The binder covers a patch of strands and loops, with a little helix at one edge, where acidic side chains lie among aromatic ones. This surface belongs to a Parvularculaceae protein containing an Activator of Hsp90 ATPase homologue 1/2-like C-terminal domain. All structures and outcomes here come from computation, not experiment.

Target sequence: MQAFTWKLLLATPIDQVYDALATDRGRAKFWAERTEENNGVVRFYFPNGERCDAEIVAADRPLRFCIRYFDALTDFLLADVDGKTELTLKVNEAPAEDWLAAYAGWVSVLMNMKAVLDHGADLRNHDPGRSWDLGFVDN

Starting nanobody (VHH): EVKLVESGGGLVQPGGSLRLSCAASGSSFTFSAMGWYRQTPGKQRDLVADITVLGRTNYGDSVKGRFTISRDNTKNTVYLQMNSLKPEDTAVYYCYGSRMRSSKYWGQGTQVTVSS

Structure prediction before any mutation:
Amino acid sequence: MQAFTWKLLLATPIDQVYDALATDRGRAKFWAERTEENNGVVRFYFPNGERCDAEIVAADRPLRFCIRYFDALTDFLLADVDGKTELTLKVNEAPAEDWLAAYAGWVSVLMNMKAVLDHGADLRNHDPGRSWDLGFVDN
Amino acid sequence: EVKLVESGGGLVQPGGSLRLSCAASGSSFTFSAMGWYRQTPGKQRDLVADITVLGRTNYGDSVKGRFTISRDNTKNTVYLQMNSLKPEDTAVYYCYGSRMRSSKYWGQGTQVTVSS
Repeated sequence: MQAFTWKLLLATPIDQVYDALATDRGRAKFWAERTEENNGVVRFYFPNGERCDAEIVAADRPLRFCIRYFDALTDFLLADVDGKTELTLKVNEAPAEDWLAAYAGWVSVLMNMKAVLDHGADLRNHDPGRSWDLGFVDN
Repeated sequence: EVKLVESGGGLVQPGGSLRLSCAASGSSFTFSAMGWYRQTPGKQRDLVADITVLGRTNYGDSVKGRFTISRDNTKNTVYLQMNSLKPEDTAVYYCYGSRMRSSKYWGQGTQVTVSS
């Protein structure tokens, strides 16, 4: 399947954006209910009980965090723009079965990231029975 | 590469039982749903049963009360207990797994034959 790219402009400074991506505490605020990083692998725990083990491919603080997430090469690139952060997400090698879910799902995750980091608002419903697999964009 | 491998099919007499298993290999993730479809020659695949990662089940009308679906999320494996089998249950049974309902990974299929 084709690679895809999303971009996001954050008012949050680059080091804080990187730490939101690259730490268990940061990821729990917008991305998953929790994560556990061990020996270069991040285990994601989602509200509906889904799990993913994502190998860290690169961790070049504060400019790049790259993991293999649901088998897709998922590359976060950060640039400081006058005290703000331009985040570029590049996703490559997503399985064809998952491509549409990944393409659309990242918009949801990125908007929640912006809401949390720039505005202190968690948009997620946190309900195990109302998650992405049932069409809920807010979980 | 993610692969789904079915087992447990075969020949059984009417009124008998079979237990199908399907294990996912090569996956670094759990599926949001796993289940079974079946197909007779010349027809489309019909839902038999599926189950979400949280245990919510859905059954086709013709199998309700006779079939029970379950899963082991730690093994990424789904099971189908088929009781009170009828000749009409004869089909190729396909395992599936998905992260969204519209995008499915499929197994190769296993034959179930219910015959006297």

Numbering is sequential along each chain and follows no antibody scheme. Every swap is in the binder, whose binding loops are CDR1, CDR2 and CDR3.

With Ser32Gly in CDR1, the starting binder is predicted to bind about as strongly as before. Ser32 packs against target Glu50 and Asp133 and hydrogen-bonds to Glu50 through both side chain and backbone. Glycine keeps only the backbone bond, which suggests that the hydroxyl adds little. The starting design stays in place.

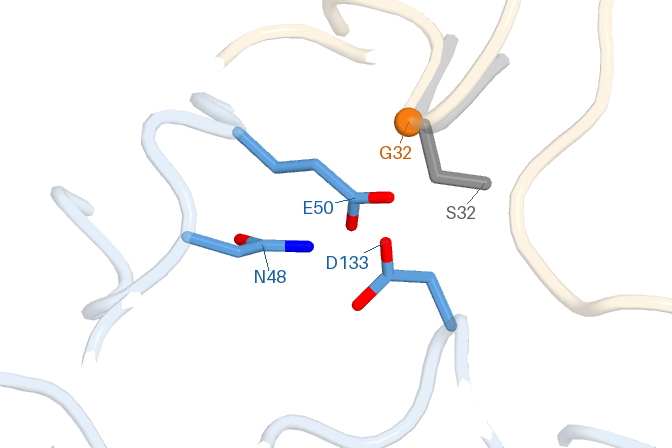
Ser32Gly, with the old side chain in gray, the new residue in orange and target Asn48, Glu50 and Asp133 in blue. Each close-up shows one of several predicted models, with close polar atoms joined by dashes; the text counts only contacts that most of the models share.

The next trial pairs Phe29Leu with Arg99Phe, and gives the weaker predicted binder. Phe29 in CDR1 rests on target Cys52, Phe70 and Asp71, while Arg99 in CDR3 lies against target Phe70 and forms a salt bridge with Asp98. Neither replacement can be placed reliably. Losing the ring, the charge or both could explain the decline.

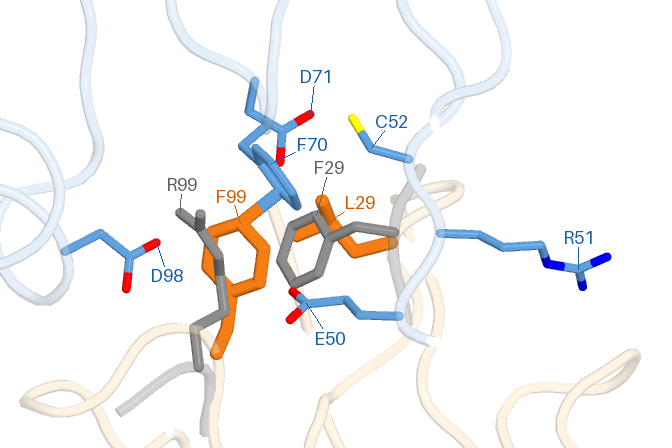
Phe29Leu and Arg99Phe near target Cys52, Phe70, Asp71 and Asp98.

Calculations indicate that Lys104Asn in CDR3 disfavors complex formation. The lysine only grazes target Glu97 and the asparagine's position is uncertain, so contacts explain little. A positive charge may help near this acidic loop even without close contact.

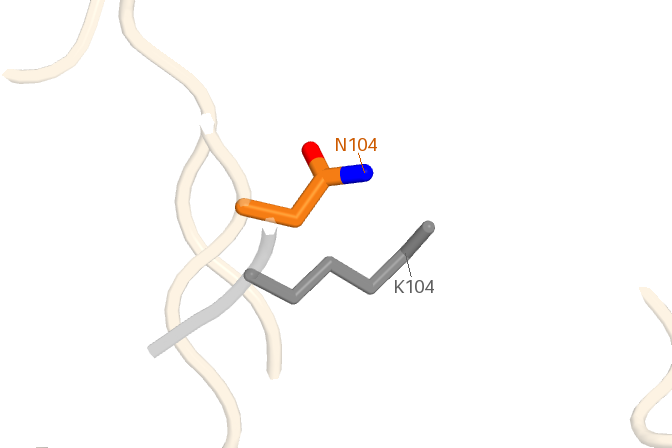
Lys104Asn, with no target residue near enough to be drawn.

Together, Phe29Asp and Ser32Arg disfavor binding in the model. The old contacts around target Phe70 and Glu50 give way to no dependable arrangement. Aspartate would replace a nonpolar ring with a negative charge beside target Asp71, and arginine may be too long for the serine's space.

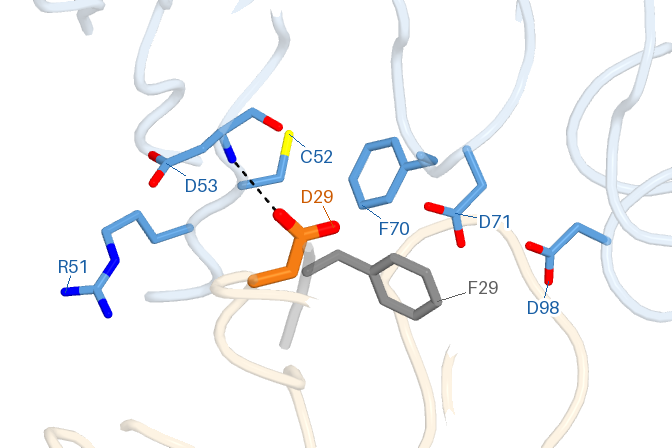
Phe29Asp beside target Cys52, Phe70 and Asp71.

If the binder takes Phe29His and Tyr105Phe, it is expected to bind about as strongly as before. His29 still lies on target Cys52 and Phe70 but leaves Asp71. In CDR3, Phe105 loses the tyrosine's hydrogen bond to target Asp98, keeps the packing on Glu97 and Asp98, and adds Pro95.

Elsewhere, binder Ser28 loses its bond to target Asp71, binder Arg99 gains a salt bridge to that aspartate and a bond to the backbone of target Phe70, and binder Met100 reaches the same phenylalanine. Gains and losses may cancel. Other rings seem tolerable at both positions, but neither swap is kept.

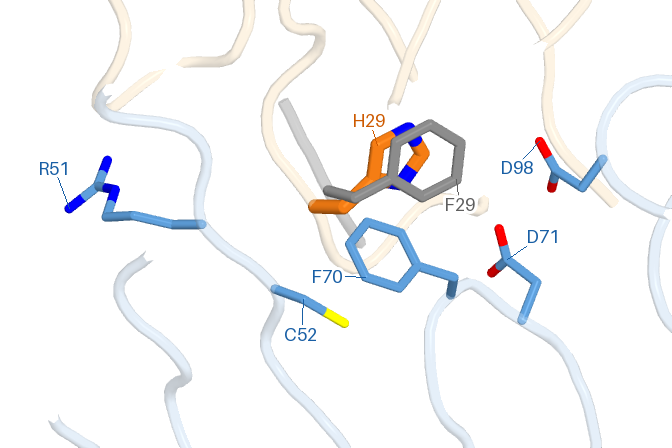
Phe29His with target Arg51, Cys52, Phe70 and Asp71.

The variant with Ser28His and Thr30Asp is computed to be weaker than the best design so far. Binder Ser28 and Thr30 pair backbone to backbone with Asp53 and Arg51 of a target strand, and their hydroxyls bond to target Asp71 and the Arg51 backbone, respectively. The model cannot settle either new residue. Histidine's bulk or aspartate's charge may disturb this close pairing.

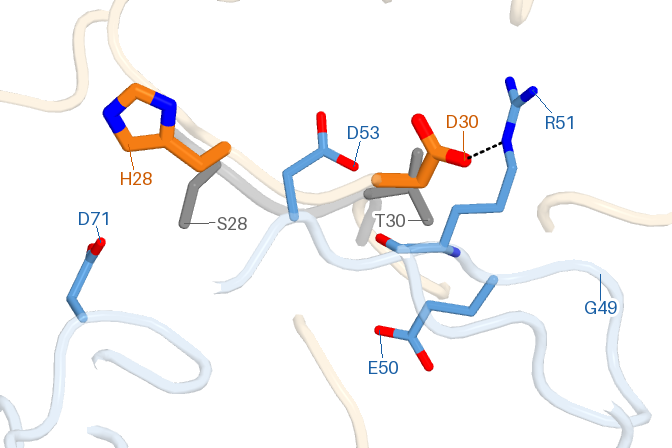
Ser28His and Thr30Asp alongside target Glu50, Arg51, Asp53 and Asp71.

By calculation, Ser32Asn with Arg101Gly makes complex formation less favorable. Binder Ser32 sits against target Glu50 and Asp133, whereas Arg101 in CDR3 only brushes that aspartate, and the variant yields no trustworthy contacts. Asparagine might crowd the site, or glycine might remove a useful charge and loosen the loop.

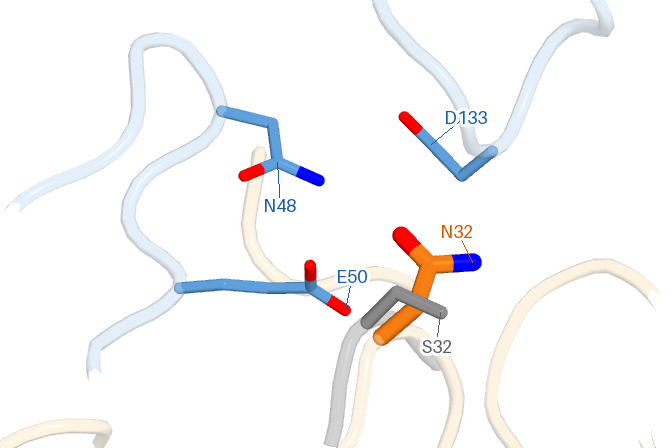
Ser32Asn among target Asn48, Glu50 and Asp133.

On its own, Tyr105Ser is predicted to disfavor binding. The tyrosine lies across target Glu97 and Asp98 and hydrogen-bonds to the latter, while serine finds no clear position. A hydroxyl on so short a side chain apparently cannot stand in for the ring.

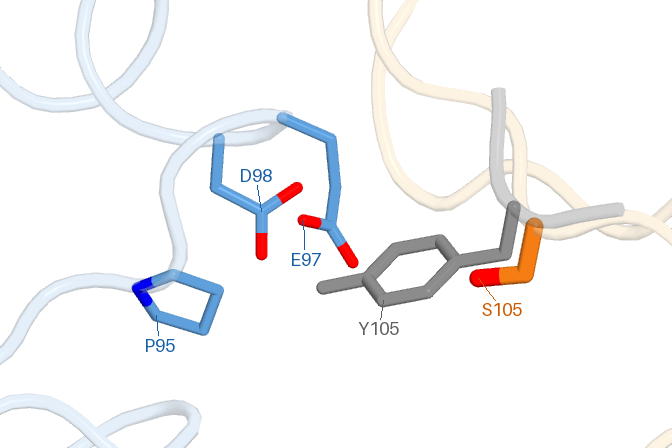
Tyr105Ser next to target Pro95, Glu97 and Asp98.

Given Ser32Arg and Tyr105Val, the binder is expected to bind less strongly. These swaps alter the side chains facing target Glu50 and Asp133 on one side and Glu97 and Asp98 on the other, and neither is modelled with confidence. Any attraction between arginine and its acidic neighbors seems insufficient to make the pair work.

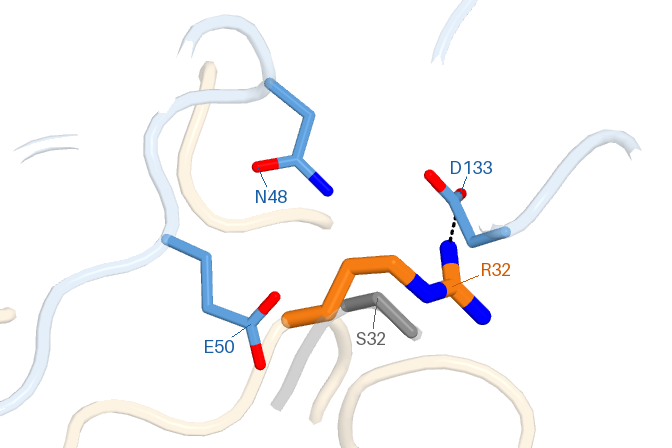
Ser32Arg with target Asn48, Glu50 and Asp133.

Built from the best design so far, still the starting one, Tyr105Val alone is also the weaker predicted binder. The tyrosine's contacts with target Glu97 and Asp98 have no reliable counterpart with valine. Being nonpolar appears not to be enough here, probably because a short, branched side chain lacks a ring's reach and flat face.

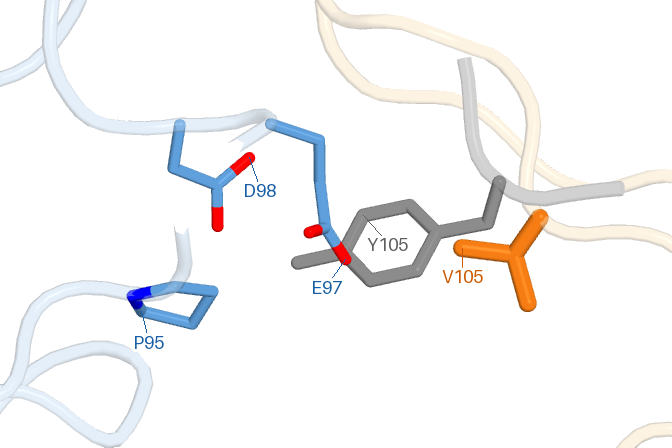
Tyr105Val near target Pro95, Glu97 and Asp98.

Calculations indicate that Ser32Ala favors complex formation. Alanine still packs against target Glu50 and Asp133, although the hydrogen bonds to Glu50 disappear and binder Val53 loses touch with target Asn48. A methyl group may supply the packing that glycine lacks without the cost of stripping water from a hydroxyl. This becomes the best design so far.

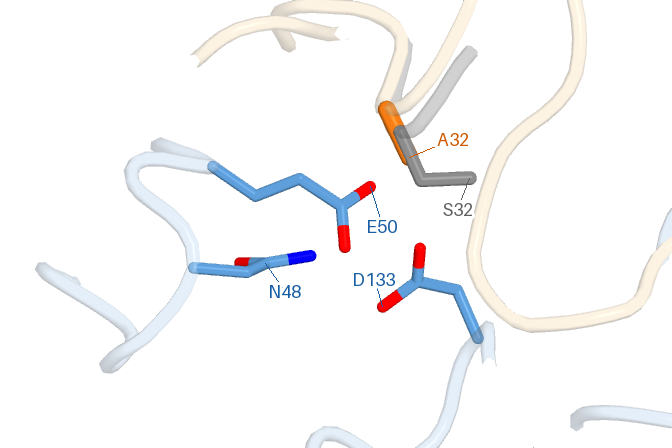
Ser32Ala beside target Asn48, Glu50 and Asp133.

Added to that design, Phe29Tyr and Tyr105Gly strongly disfavor binding in the model. Glycine removes a ring that now spans target Pro95, Glu97 and Asp98, and tyrosine brings a hydroxyl to the contact around target Phe70. Neither can be located with confidence. The missing ring fits the earlier losses at binder position 105, though Phe29Tyr may contribute.

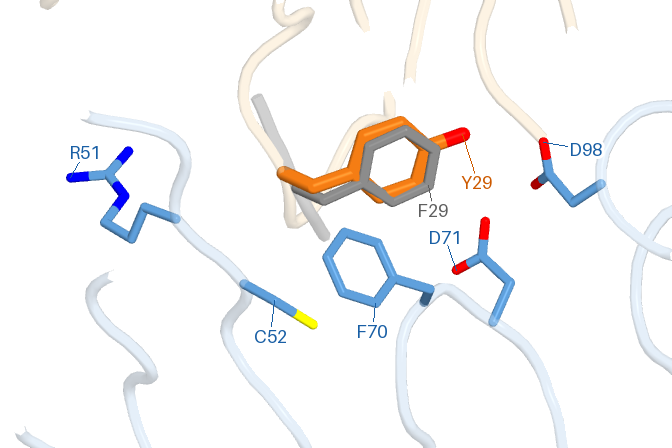
Phe29Tyr near target Cys52, Phe70 and Asp71.

With Met100His and Tyr105Trp in CDR3, the binder is predicted to bind more strongly. Where Met100 touches only target Trp132, histidine also meets Ala101 and Asp133 and hydrogen-bonds to the Trp132 backbone. Binder Trp105 keeps the packing on target Pro95, Glu97 and Asp98 without the tyrosine's hydrogen bond, and binder Arg101 gains a backbone bond with target Asp133. The loop seems to seat more closely, though the trial cannot divide the credit. Both swaps are carried forward with Ala32.

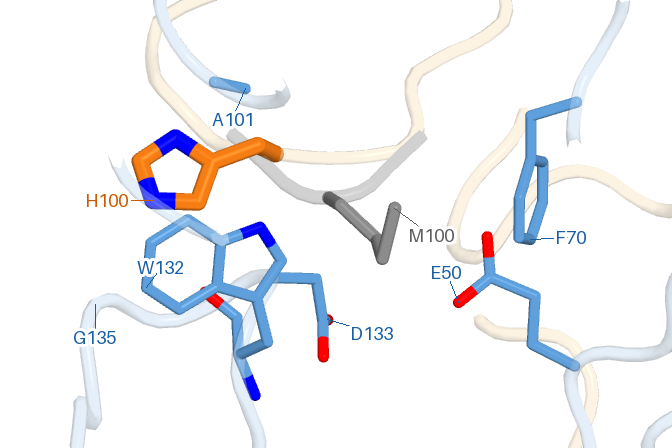
Met100His among target Ala101, Trp132 and Asp133.

The variant that adds Ala32Gly and Ser103Lys is by far the weaker binder in the calculations. In the best design so far, Ala32 rests on target Asp133 and Ser103 in CDR3 only skims target Glu97, Asp98 and Ala101. The replacements have no dependable placement. Losing the methyl probably costs something, and lysine may fit poorly despite its complementary charge.

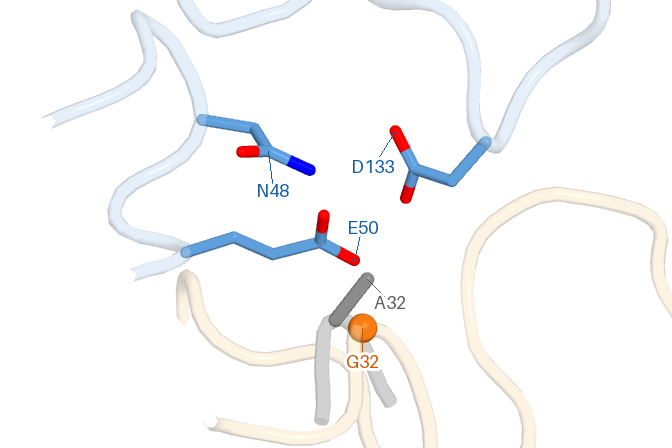
Ala32Gly with target Asn48, Glu50 and Asp133.

Modelling indicates that Gly26Ala with Thr30Lys greatly disfavors complex formation. In CDR1, Gly26 hardly reaches target Asp71, but Thr30 holds the backbone of target Arg51 through its own backbone and hydroxyl. The new contacts are uncertain. Lysine may break that pairing, or alanine may resist a turn that glycine allows.

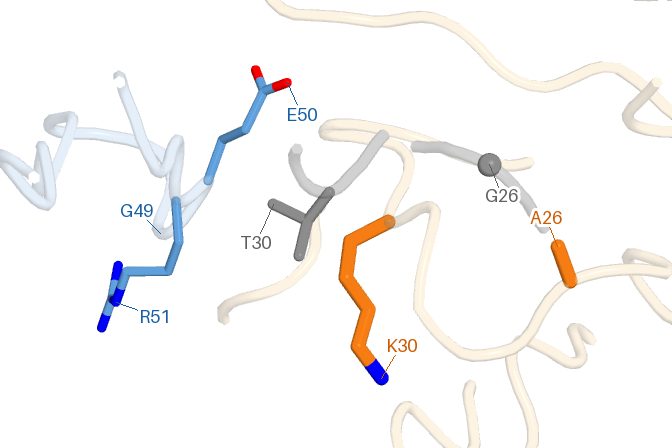
Gly26Ala and Thr30Lys, shown with target Gly49, Glu50 and Arg51.

Ser28Thr in CDR1 and Val53Ala in CDR2 together favor predicted binding. Thr28 keeps the serine's bonds to target Asp53 and Asp71, and Ala53 touches target Gly49 as valine does. These unchanged contacts do not explain the gain, although threonine's preference for strand conformations could help. Both swaps are kept.

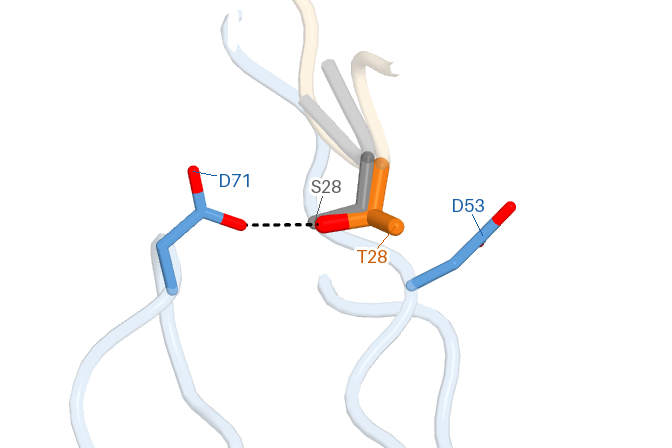
Ser28Thr beside target Asp53 and Asp71.

The best design overall carries Ser28Thr, Ser32Ala, Val53Ala, Met100His and Tyr105Trp. It is predicted to be far better than the start, with moderate confidence in the modelled interface.

Final sequence: EVKLVESGGGLVQPGGSLRLSCAASGSTFTFAAMGWYRQTPGKQRDLVADITALGRTNYGDSVKGRFTISRDNTKNTVYLQMNSLKPEDTAVYYCYGSRHRSSKWWGQGTQVTVSS

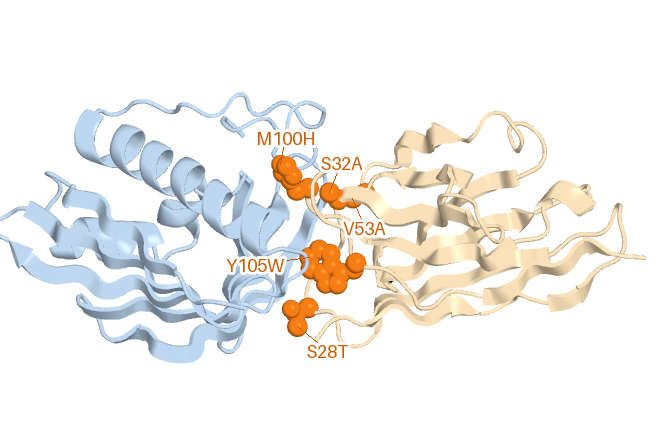
The final complex, with the target in pale blue, the binder in pale orange and the side chains changed from the start as orange spheres.

Against this target, the predictions favor a CDR1 that pairs with the target strand from Arg51 to Asp53. That means small hydroxyl-bearing residues at binder positions 28 and 30, a ring at 29 against target Cys52 and Phe70, and alanine at binder position 32. In CDR2, Ala53 and Leu54 cover target Gly49, with the leucine also reaching target Asn48 and Pro128.

In CDR3, they favor keeping Arg99, which in the final model forms salt bridges with target Glu50 and Asp98, and keeping Lys104. They also favor an aromatic residue at binder position 105 over target Pro95, Glu97 and Asp98, with tryptophan doing well in combination with binder His100 against target Trp132.

The predictions argue against small side chains at binder position 105. On the weaker evidence of paired swaps, they also argue against losing the ring at 29, placing a charge at 30 or adding bulk at 32. Acidic as this surface is, every variant that introduces a lysine or arginine fares worse, so fit appears to matter more than added positive charge.